# Mutating a minibinder against the TM2 domain protein from Prevotella

Target sequence: MDAQSIDQLMMLNGNKLPMEALQEVRNMLEGMDAQTARIRFAVMKDPLIALILSIFAGTLGVDRIYVGDIGLGVLKLITCGGFFIWYLYDLFVIMDKAREKNYWLLKTGVDC

Starting binder: EEEFKKFFKIHQKIKVILGKIIIKKYGEDEEYKDLIEIVKKIVEIMKKVLESDDPEEQIKVDIKAVIIILLYEEKKKEKQ

Backbone model:
Amino acid sequence: MDAQSIDQLMMLNGNKLPMEALQEVRNMLEGMDAQTARIRFAVMKDPLIALILSIFAGTLGVDRIYVGDIGLGVLKLITCGGFFIWYLYDLFVIMDKAREKNYWLLKTGVDC
Amino acid sequence: EEEFKKFFKIHQKIKVILGKIIIKKYGEDEEYKDLIEIVKKIVEIMKKVLESDDPEEQIKVDIKAVIIILLYEEKKKEKQ
């Protein structure tokens, strides 16, 4: 992709990726065709929506399912949010988990 | 069973508090304007159901909140 297209995608979507990975992502986009890059960015999950789901429906495991951790989401539901403790833990980590999943989607092309 | 109701009620109060914090943090962000309006509606519905002290109604509101949030995301992705 050309540098202008890379700058646009990173400006619009950089908050959806781990901050420590931003330079690596830019390097990956240089070797990636525009259609593949646009598709991968279009299916990324929003870290704020993941947090909002954790707040209101975290004990149902919906936050974990949203970010692609379906097995952990089901386990979280069965345990009622891990007796509330898992619910509280995810409030602090779910946004970064969403960013991590977005990074691996971009790197590998495997949809979470 | 009576301890479970106490924990459940505390959890619902925490949801309202955290929802208000999100509204305050992102309330002036133009990018999230529509999302924050949805969060405001969910918080108001949860406050009303919390006063009813009916766990079944509270669970129904939780499910409704998930549906509303996911529909918002679907609409946002279609626009982009």

Every structure and binding outcome described here was computed, and none was measured.

## Mutant 1: Ile42→Leu/Tyr72→Trp/Lys77→Asp

The modelled interface deteriorated with these binder mutations, so the starting sequence remained the best design so far. Leu42 kept isoleucine's contact with target Phe56, and Trp72 kept tyrosine's with target Ile49. Asp77 removed a positive charge near target Lys45 but found no lasting partner. These contacts do not explain the decline.

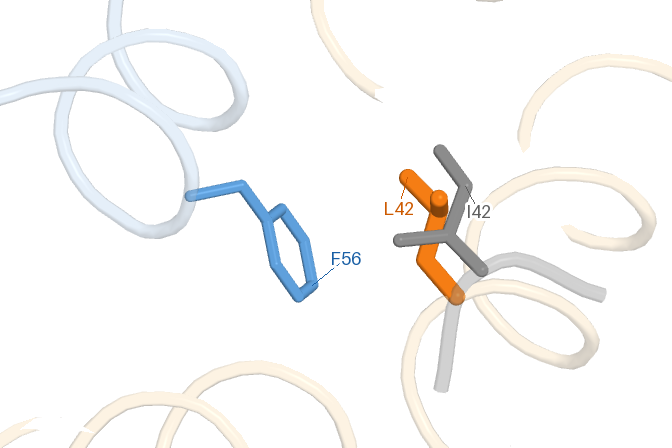
Ile42→Leu beside target Phe56, with the old side chain gray, the new one orange and target residues blue. Dashes in these pictures mark polar contacts in a single prediction; the description keeps to bonds found in a majority of the models.

## Mutant 2: His11→Gln/Leu35→Ile/Tyr72→Lys

This mutant was predicted to destabilize the complex and was dropped. In the binder's first helix, His11 had touched target Thr59, Phe84 and Tyr87; glutamine lost Tyr87. Ile35 traded target Leu48 for Ile49, while Lys72 gave up tyrosine's contact with Ile49. Replacing rings with flexible polar chains may have left these nonpolar surfaces less well covered.

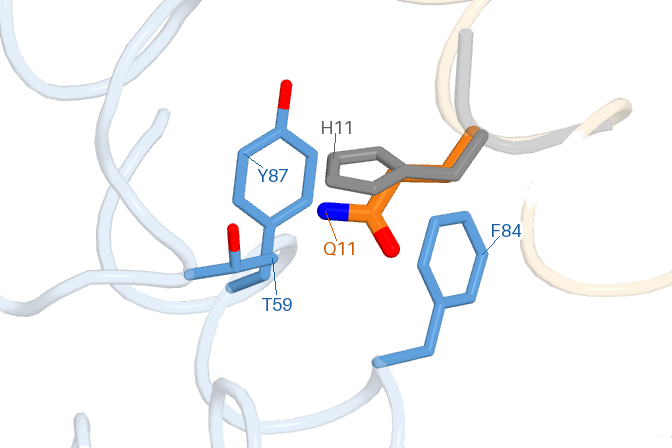
His11→Gln with target Thr59, Phe84 and Tyr87.

## Mutant 3: Leu18→Lys/Lys77→Glu

The pair was computed to be strongly unfavorable and was discarded. No reliable binding arrangement emerged, so the new contacts could not be read. Binder Leu18 had rested against target Ile55 and Leu91, and burying a charge between such hydrocarbon side chains is costly. That made Lys18 the likelier cause, though Glu77 could not be excluded.

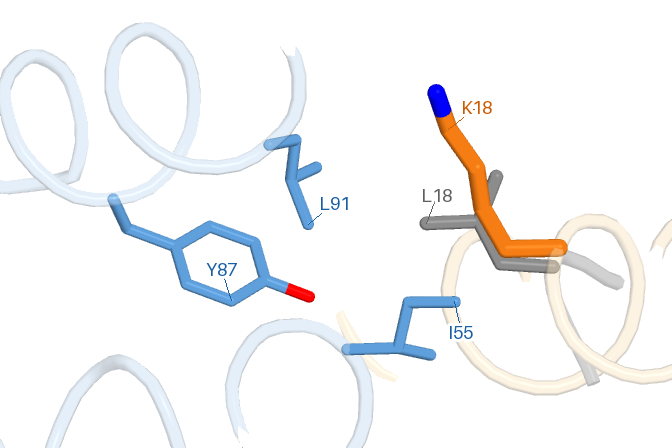
Leu18→Lys with target Ile55, Tyr87 and Leu91.

## Mutant 4: Asp62→Leu/Leu70→Tyr/Glu73→Tyr

These third-helix mutations were inferior by the score and were not kept. Leu62 reached target Phe56, which aspartate had only grazed, but Tyr70 found no consistent partner. Tyr73 stayed against target Tyr66 while losing glutamate's hydrogen bond to it and the contact with target Ile49. Those losses may have outweighed the gain.

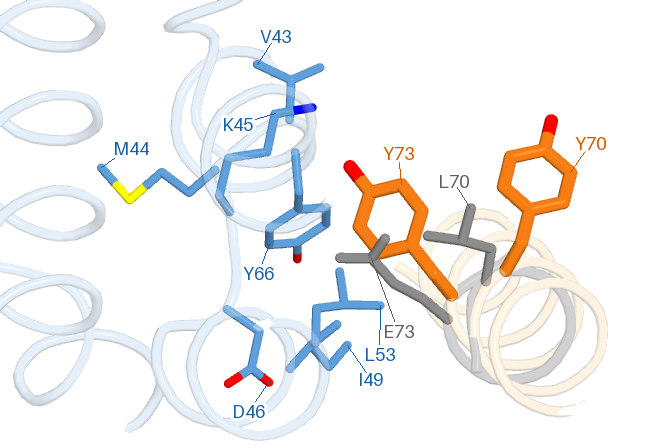
Glu73→Tyr/Leu70→Tyr with target residues including Ile49, Leu53 and Tyr66.

## Mutant 5: Ile22→Val/Leu70→Phe

This combination was predicted to be neutral, and the starting design stayed in place. Valine, a carbon shorter than isoleucine, only brushed target Ile52 and Ile55, where binder Ile22 had sat firmly. Phe70 gained a contact with target Val62, so a small loss and a small gain may have cancelled.

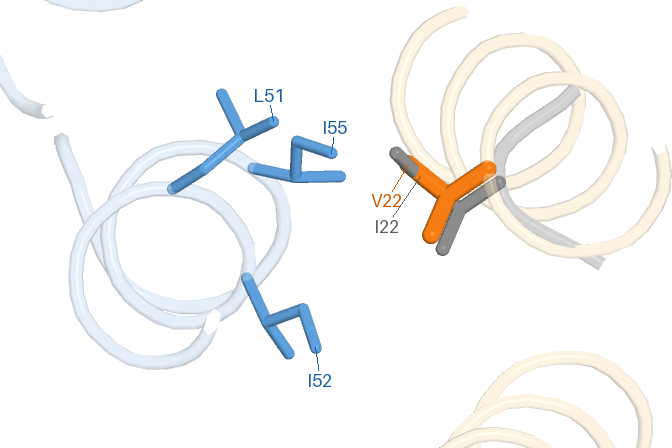
Ile22→Val with target Leu51, Ile52 and Ile55.

## Mutant 6: Val16→Ile/Glu73→Asp

The modelled interface improved, making this the best design so far, and both mutations were carried forward. Binder position 16 made no lasting target contact with either side chain. Asp73, like glutamate, lay against target Ile49 and Tyr66 and hydrogen-bonded to the latter. A shorter chain might hold that bond with less loss of freedom, and isoleucine favors helices more than valine does, but the contacts did not reveal which mattered.

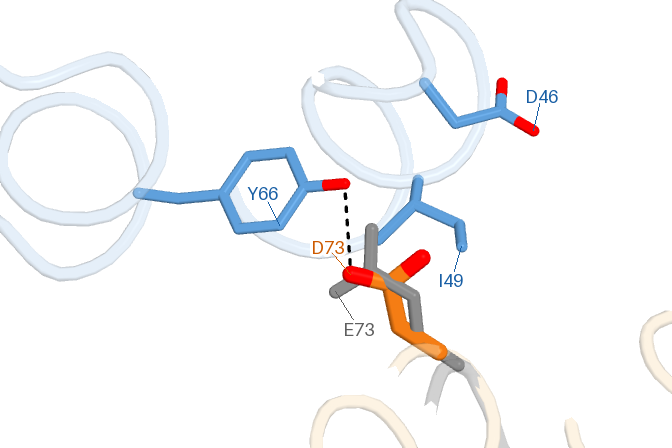
Glu73→Asp with target Asp46, Ile49 and Tyr66.

## Mutant 7: Leu70→Ala/Lys77→Pro

These mutations were predicted to be deleterious and were left behind. In the best design so far, binder Leu70 touched target Tyr66; alanine did not. Pro77 had no target partner, and neighboring binder Asp73 lost both its packing and its hydrogen bond with Tyr66. Proline lacks the backbone NH that a helix needs, so it may have disturbed the end of the third helix.

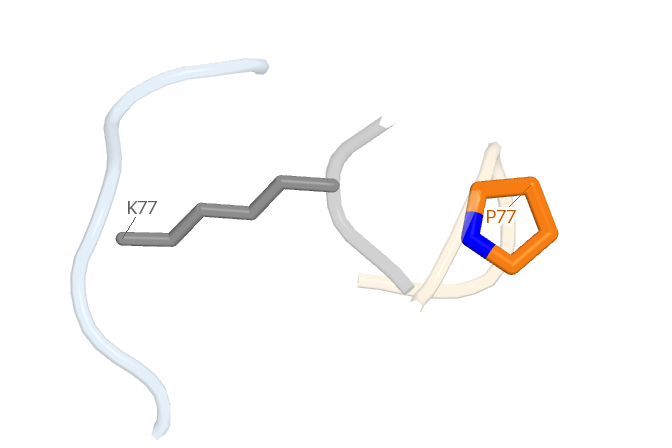
Lys77→Pro, with the old binder laid onto the new pose and no target residue near enough to draw.

## Mutant 8: Leu18→Lys/Asp62→Glu/Asp73→Asn

This mutant was far inferior by the score and was rejected. Lys18 still met target Ile55 but lost Leu91, Glu62 merely skimmed the surface around target Phe56, and Asn73 kept target Ile49 while losing Tyr66. A second steep decline with Lys18 strengthened the inference that this site needs a nonpolar residue, although lysine was again not tested alone.

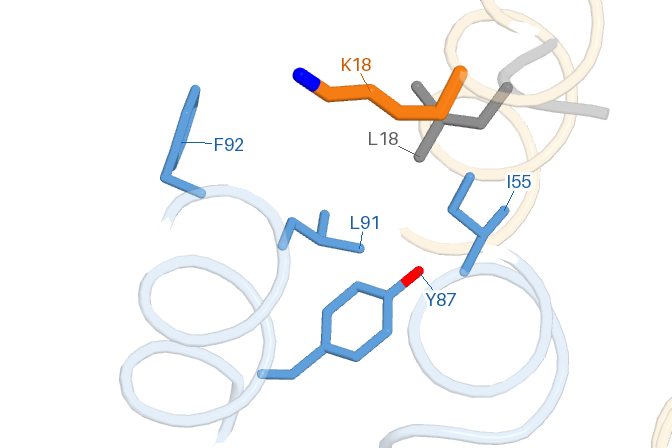
Leu18→Lys with target Ile55, Tyr87, Leu91 and Phe92.

## Mutant 9: Phe7→Trp/Asp73→Ile

The modelled interface was about as good as before, and neither mutation was adopted. Trp7 met target Phe84, as phenylalanine had. Ile73 could not hydrogen-bond to target Tyr66, but it touched that ring, Ile49 and now Leu53. With other contacts shifting both ways, the result suggested that nonpolar packing could stand in for the bond.

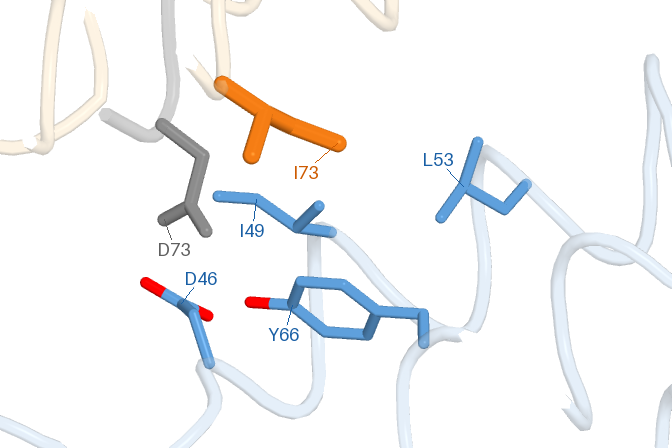
Asp73→Ile with target Asp46, Ile49, Leu53 and Tyr66.

## Mutant 10: Lys15→Leu/Met46→Leu/Ile69→Met

Together these were predicted to destabilize the complex severely, and they were dropped. Leu15 touched target Ile55 and Phe56 but lost lysine's hydrogen bond to the Phe56 backbone. Leu46 stayed against Phe56, and Met69 against target Ile52 and Leu53, while binder Val43 slipped off Phe56. So small a change in contacts did not account for so large a decline; altered side-chain shapes may have spoiled a close fit.

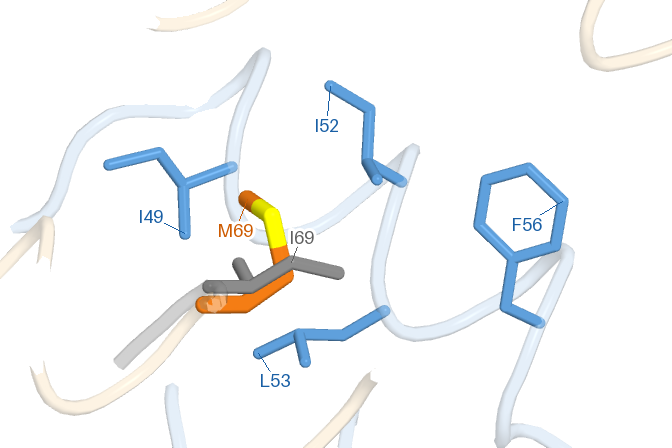
Ile69→Met with target Ile49, Ile52, Leu53 and Phe56.

## Mutant 11: Lys15→Leu/Ile22→Leu

The calculation found this pair unfavorable, so the best design so far was unchanged. Leu15 again touched target Phe56 without the backbone hydrogen bond, and Leu22 kept isoleucine's partners, target Ile52 and Ile55. Elsewhere, binder His11 lost target Tyr87 and binder Val43 lost Phe56, hinting that the leucines had shifted how the binder sat.

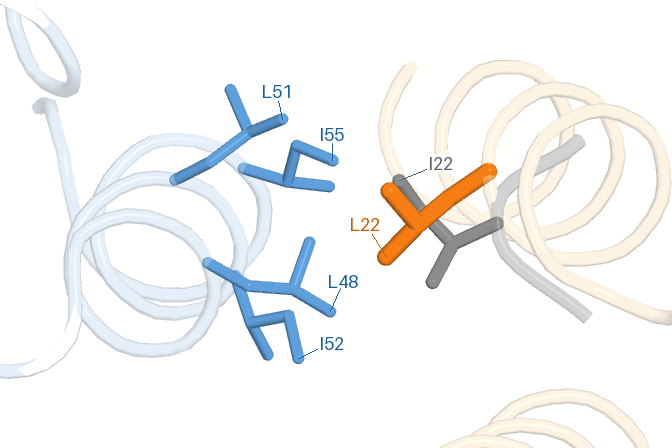
Ile22→Leu with target Leu48, Leu51, Ile52 and Ile55.

## Mutant 12: Ile17→Glu/Glu56→Phe

These mutations were computed to make essentially no difference and were not retained. Neither binder position engaged the target consistently, before or after. That probably explains why even drastic swaps between charged and nonpolar side chains were tolerated.

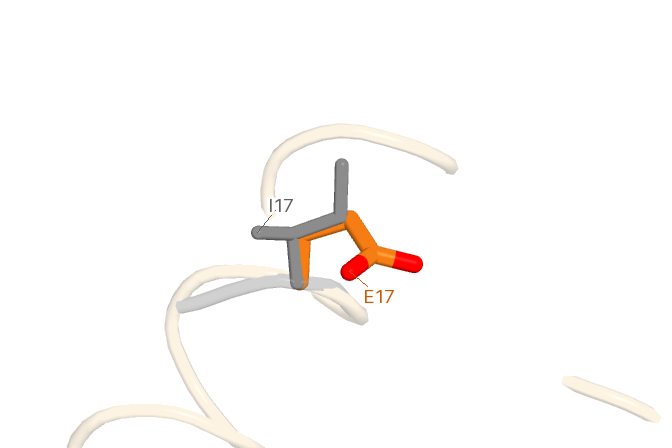
Ile17→Glu, with no target residue near enough to draw.

## Mutant 13: Tyr32→Asp/Val39→Ser/Leu70→Tyr

The predicted effect was neutral, and the mutant was set aside. In the binder's loop, Asp32 lost tyrosine's contact with target Leu48 and brought a negative charge near target Asp46. Ser39 kept target Phe56 but lost Ile52, and Tyr70 lost leucine's contact with target Tyr66. New contacts from binder Phe4 to target Cys80 and binder Leu35 to target Ile49 may have compensated.

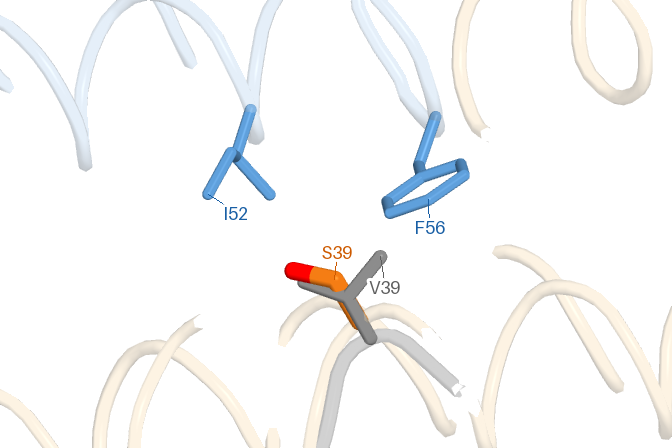
Val39→Ser with target Ile52 and Phe56.

## Mutant 14: Ile14→Phe/Gly19→Ala

This pair was predicted to stabilize the complex and became the best design so far. Binder Ile14 had by then no lasting target contact, whereas the larger Phe14 reached target Tyr87, Leu88 and Leu91. Ala19 set a methyl group against target Phe56, which glycine had scarcely reached, and binder Ile69 also gained Phe56, though Val43 lost it. Both mutations plausibly buried more nonpolar surface, and alanine may also have steadied the first helix.

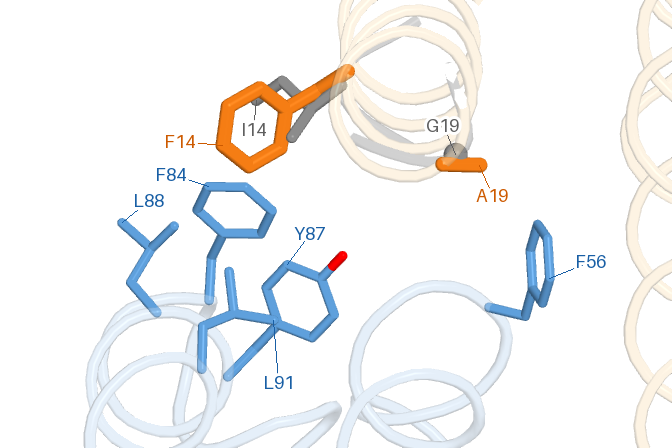
Ile14→Phe/Gly19→Ala with target Phe56, Phe84, Tyr87, Leu88 and Leu91.

## Mutant 15: Val39→Phe/Asp73→Val

The modelled interface deteriorated sharply, and both mutations were discarded. Phe39 touched target Ile52 and Phe56, as valine had, but binder Ala19 and Ile22 lost their respective contacts with Phe56 and Ile52, suggesting that the ring crowded its neighbors. Val73 kept only target Ile49, and binder Leu70 also lost Tyr66. Crowding, the loss of target Tyr66, or both could have been responsible.

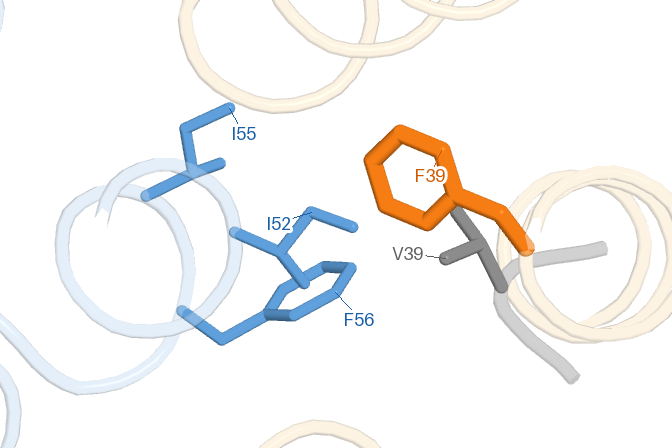
Val39→Phe with target Ile52, Ile55 and Phe56.

## Mutant 16: Phe7→Met/Lys79→Asn

This mutant was roughly level by the score and was not taken forward. Met7 gave up phenylalanine's contact with target Phe84, while position 79, near the binder's end, had no partner either way. The contact between the two rings therefore appeared dispensable.

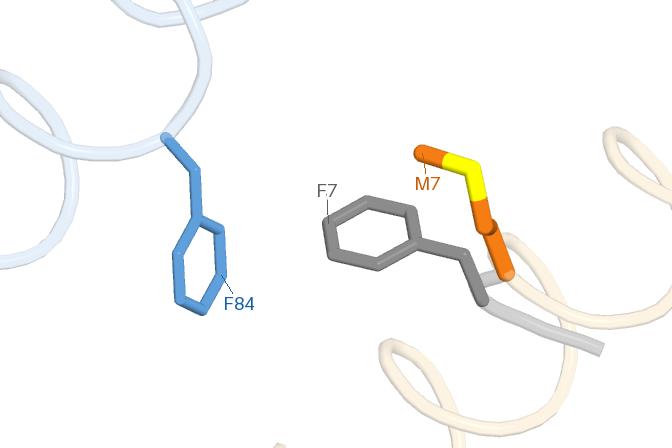
Phe7→Met with target Phe84.

## Mutant 17: Asp34→Glu/Lys64→Leu/Val66→Ser

These mutations were predicted to be neutral, leaving the best design so far as it was. Binder positions 34 and 64 formed no regular target contacts. The smaller, polar Ser66 kept target Val62 but lost Leu53; binder Leu70 picked up that contact, perhaps covering the loss.

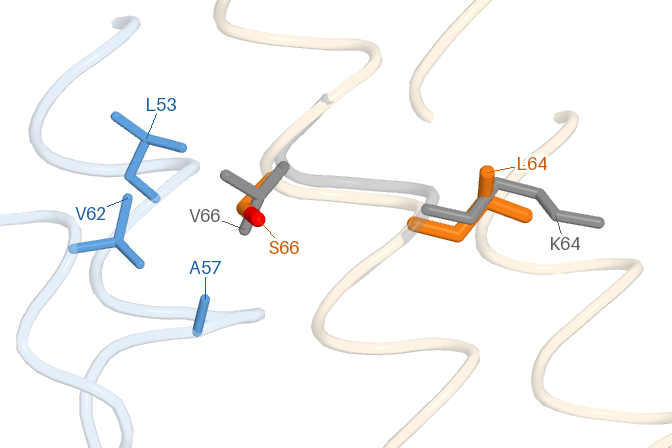
Val66→Ser/Lys64→Leu with target Leu53, Ala57 and Val62.

## Mutant 18: Leu35→Ser/Asp73→Glu

The pair was computed to be highly unfavorable and was rejected. In the second helix, Leu35 had covered target Leu48 and Ile52, which serine hardly reached. Glu73 kept the hydrogen bond to target Tyr66, but lost Ile49 and lay near the like charge of target Asp46. Binder Ile22, Val66 and Ile69 also shed contacts. Because glutamate had supported a modelled complex in the starting design, the missing leucine seemed the larger problem.

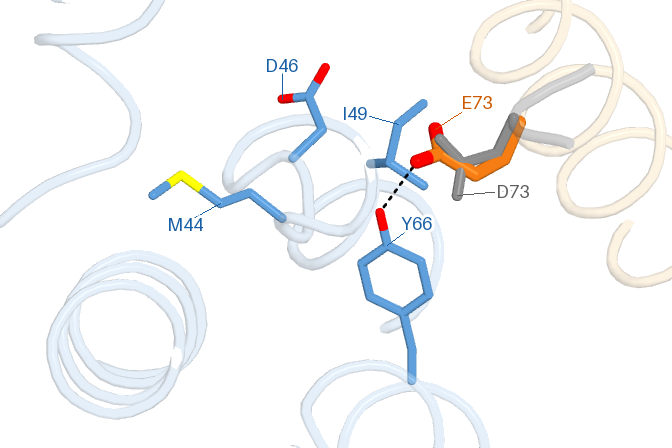
Asp73→Glu with target Met44, Asp46, Ile49 and Tyr66.

## Mutant 19: Lys15→Ile/Tyr32→Leu/Asp62→Asn

This mutant was superior by the score, and all three mutations were kept. Ile15 retained lysine's contacts with target Ile55 and Phe56 but not its hydrogen bond to the Phe56 backbone. Asn62 now bonded to that backbone; unlike aspartate, its amide can donate a hydrogen bond. Leu32 kept target Leu48 while giving up tyrosine's contacts with target Asn15 and Asp46, and binder Leu35 and Ile69 gained target Ile49.

The earlier Leu15 mutants had lost the backbone bond without replacing it. Asn62 may have made the difference, though isoleucine's shape or the accompanying mutations could also have done so.

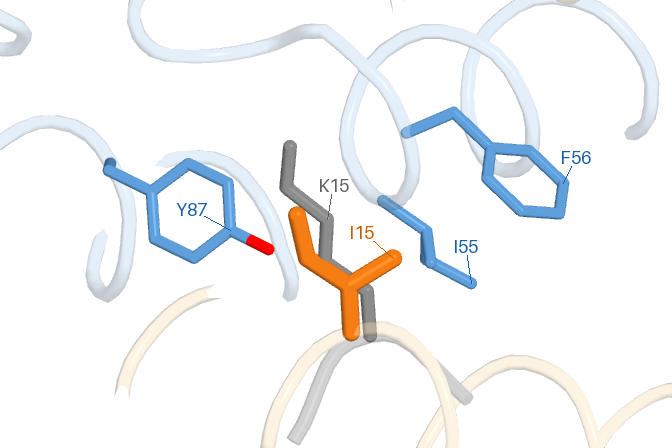
Lys15→Ile with target Ile55, Phe56 and Tyr87.

## The best design

Mutant 19 was the best overall and was predicted to be far superior to the start, with a confidently modelled interface. It carried Ile14→Phe/Lys15→Ile/Val16→Ile/Gly19→Ala/Tyr32→Leu/Asp62→Asn/Glu73→Asp.

Final binder: EEEFKKFFKIHQKFIIILAKIIIKKYGEDEELKDLIEIVKKIVEIMKKVLESDDPEEQIKVNIKAVIIILLYDEKKKEKQ

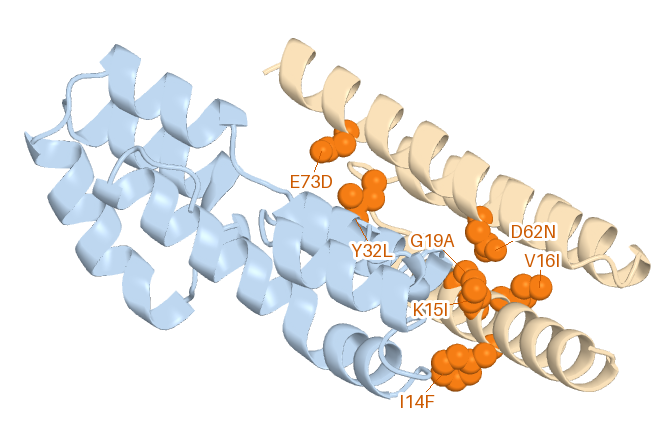
The final complex, with the target pale blue, the binder pale orange and side chains that differ from the start as orange spheres.

## What the target wants from a binder

The predictions favored a closely fitted nonpolar surface centered on target Phe56. Binder Ile15, Ala19, Val39, Ile42, Met46, Ala65 and Ile69 surrounded that ring, with Asn62 hydrogen-bonding to the residue's backbone. Along the same target helix, Leu48, Ile49, Ile52, Leu53 and Ile55 were covered chiefly by aliphatic side chains at binder positions 18, 22, 32, 35 and 69.

On one flank, the favored design placed the rings of binder His11 and Phe14 against target Tyr87 and its neighbors. On the other, it used binder position 73 to contact both target Ile49 and Tyr66, with a hydrogen-bonding aspartate or, about equally well, an isoleucine. Binder positions 7, 17, 34, 56, 64 and 79 appeared tolerant.

The predictions argued against charge at binder position 18, a small polar residue at 35, a bulky ring at 39, leucine at 15 without a replacement backbone bond, proline at 77, and losing contact with target Tyr66 at 73. Since every mutant combined several mutations, these preferences remain inferences about individual positions.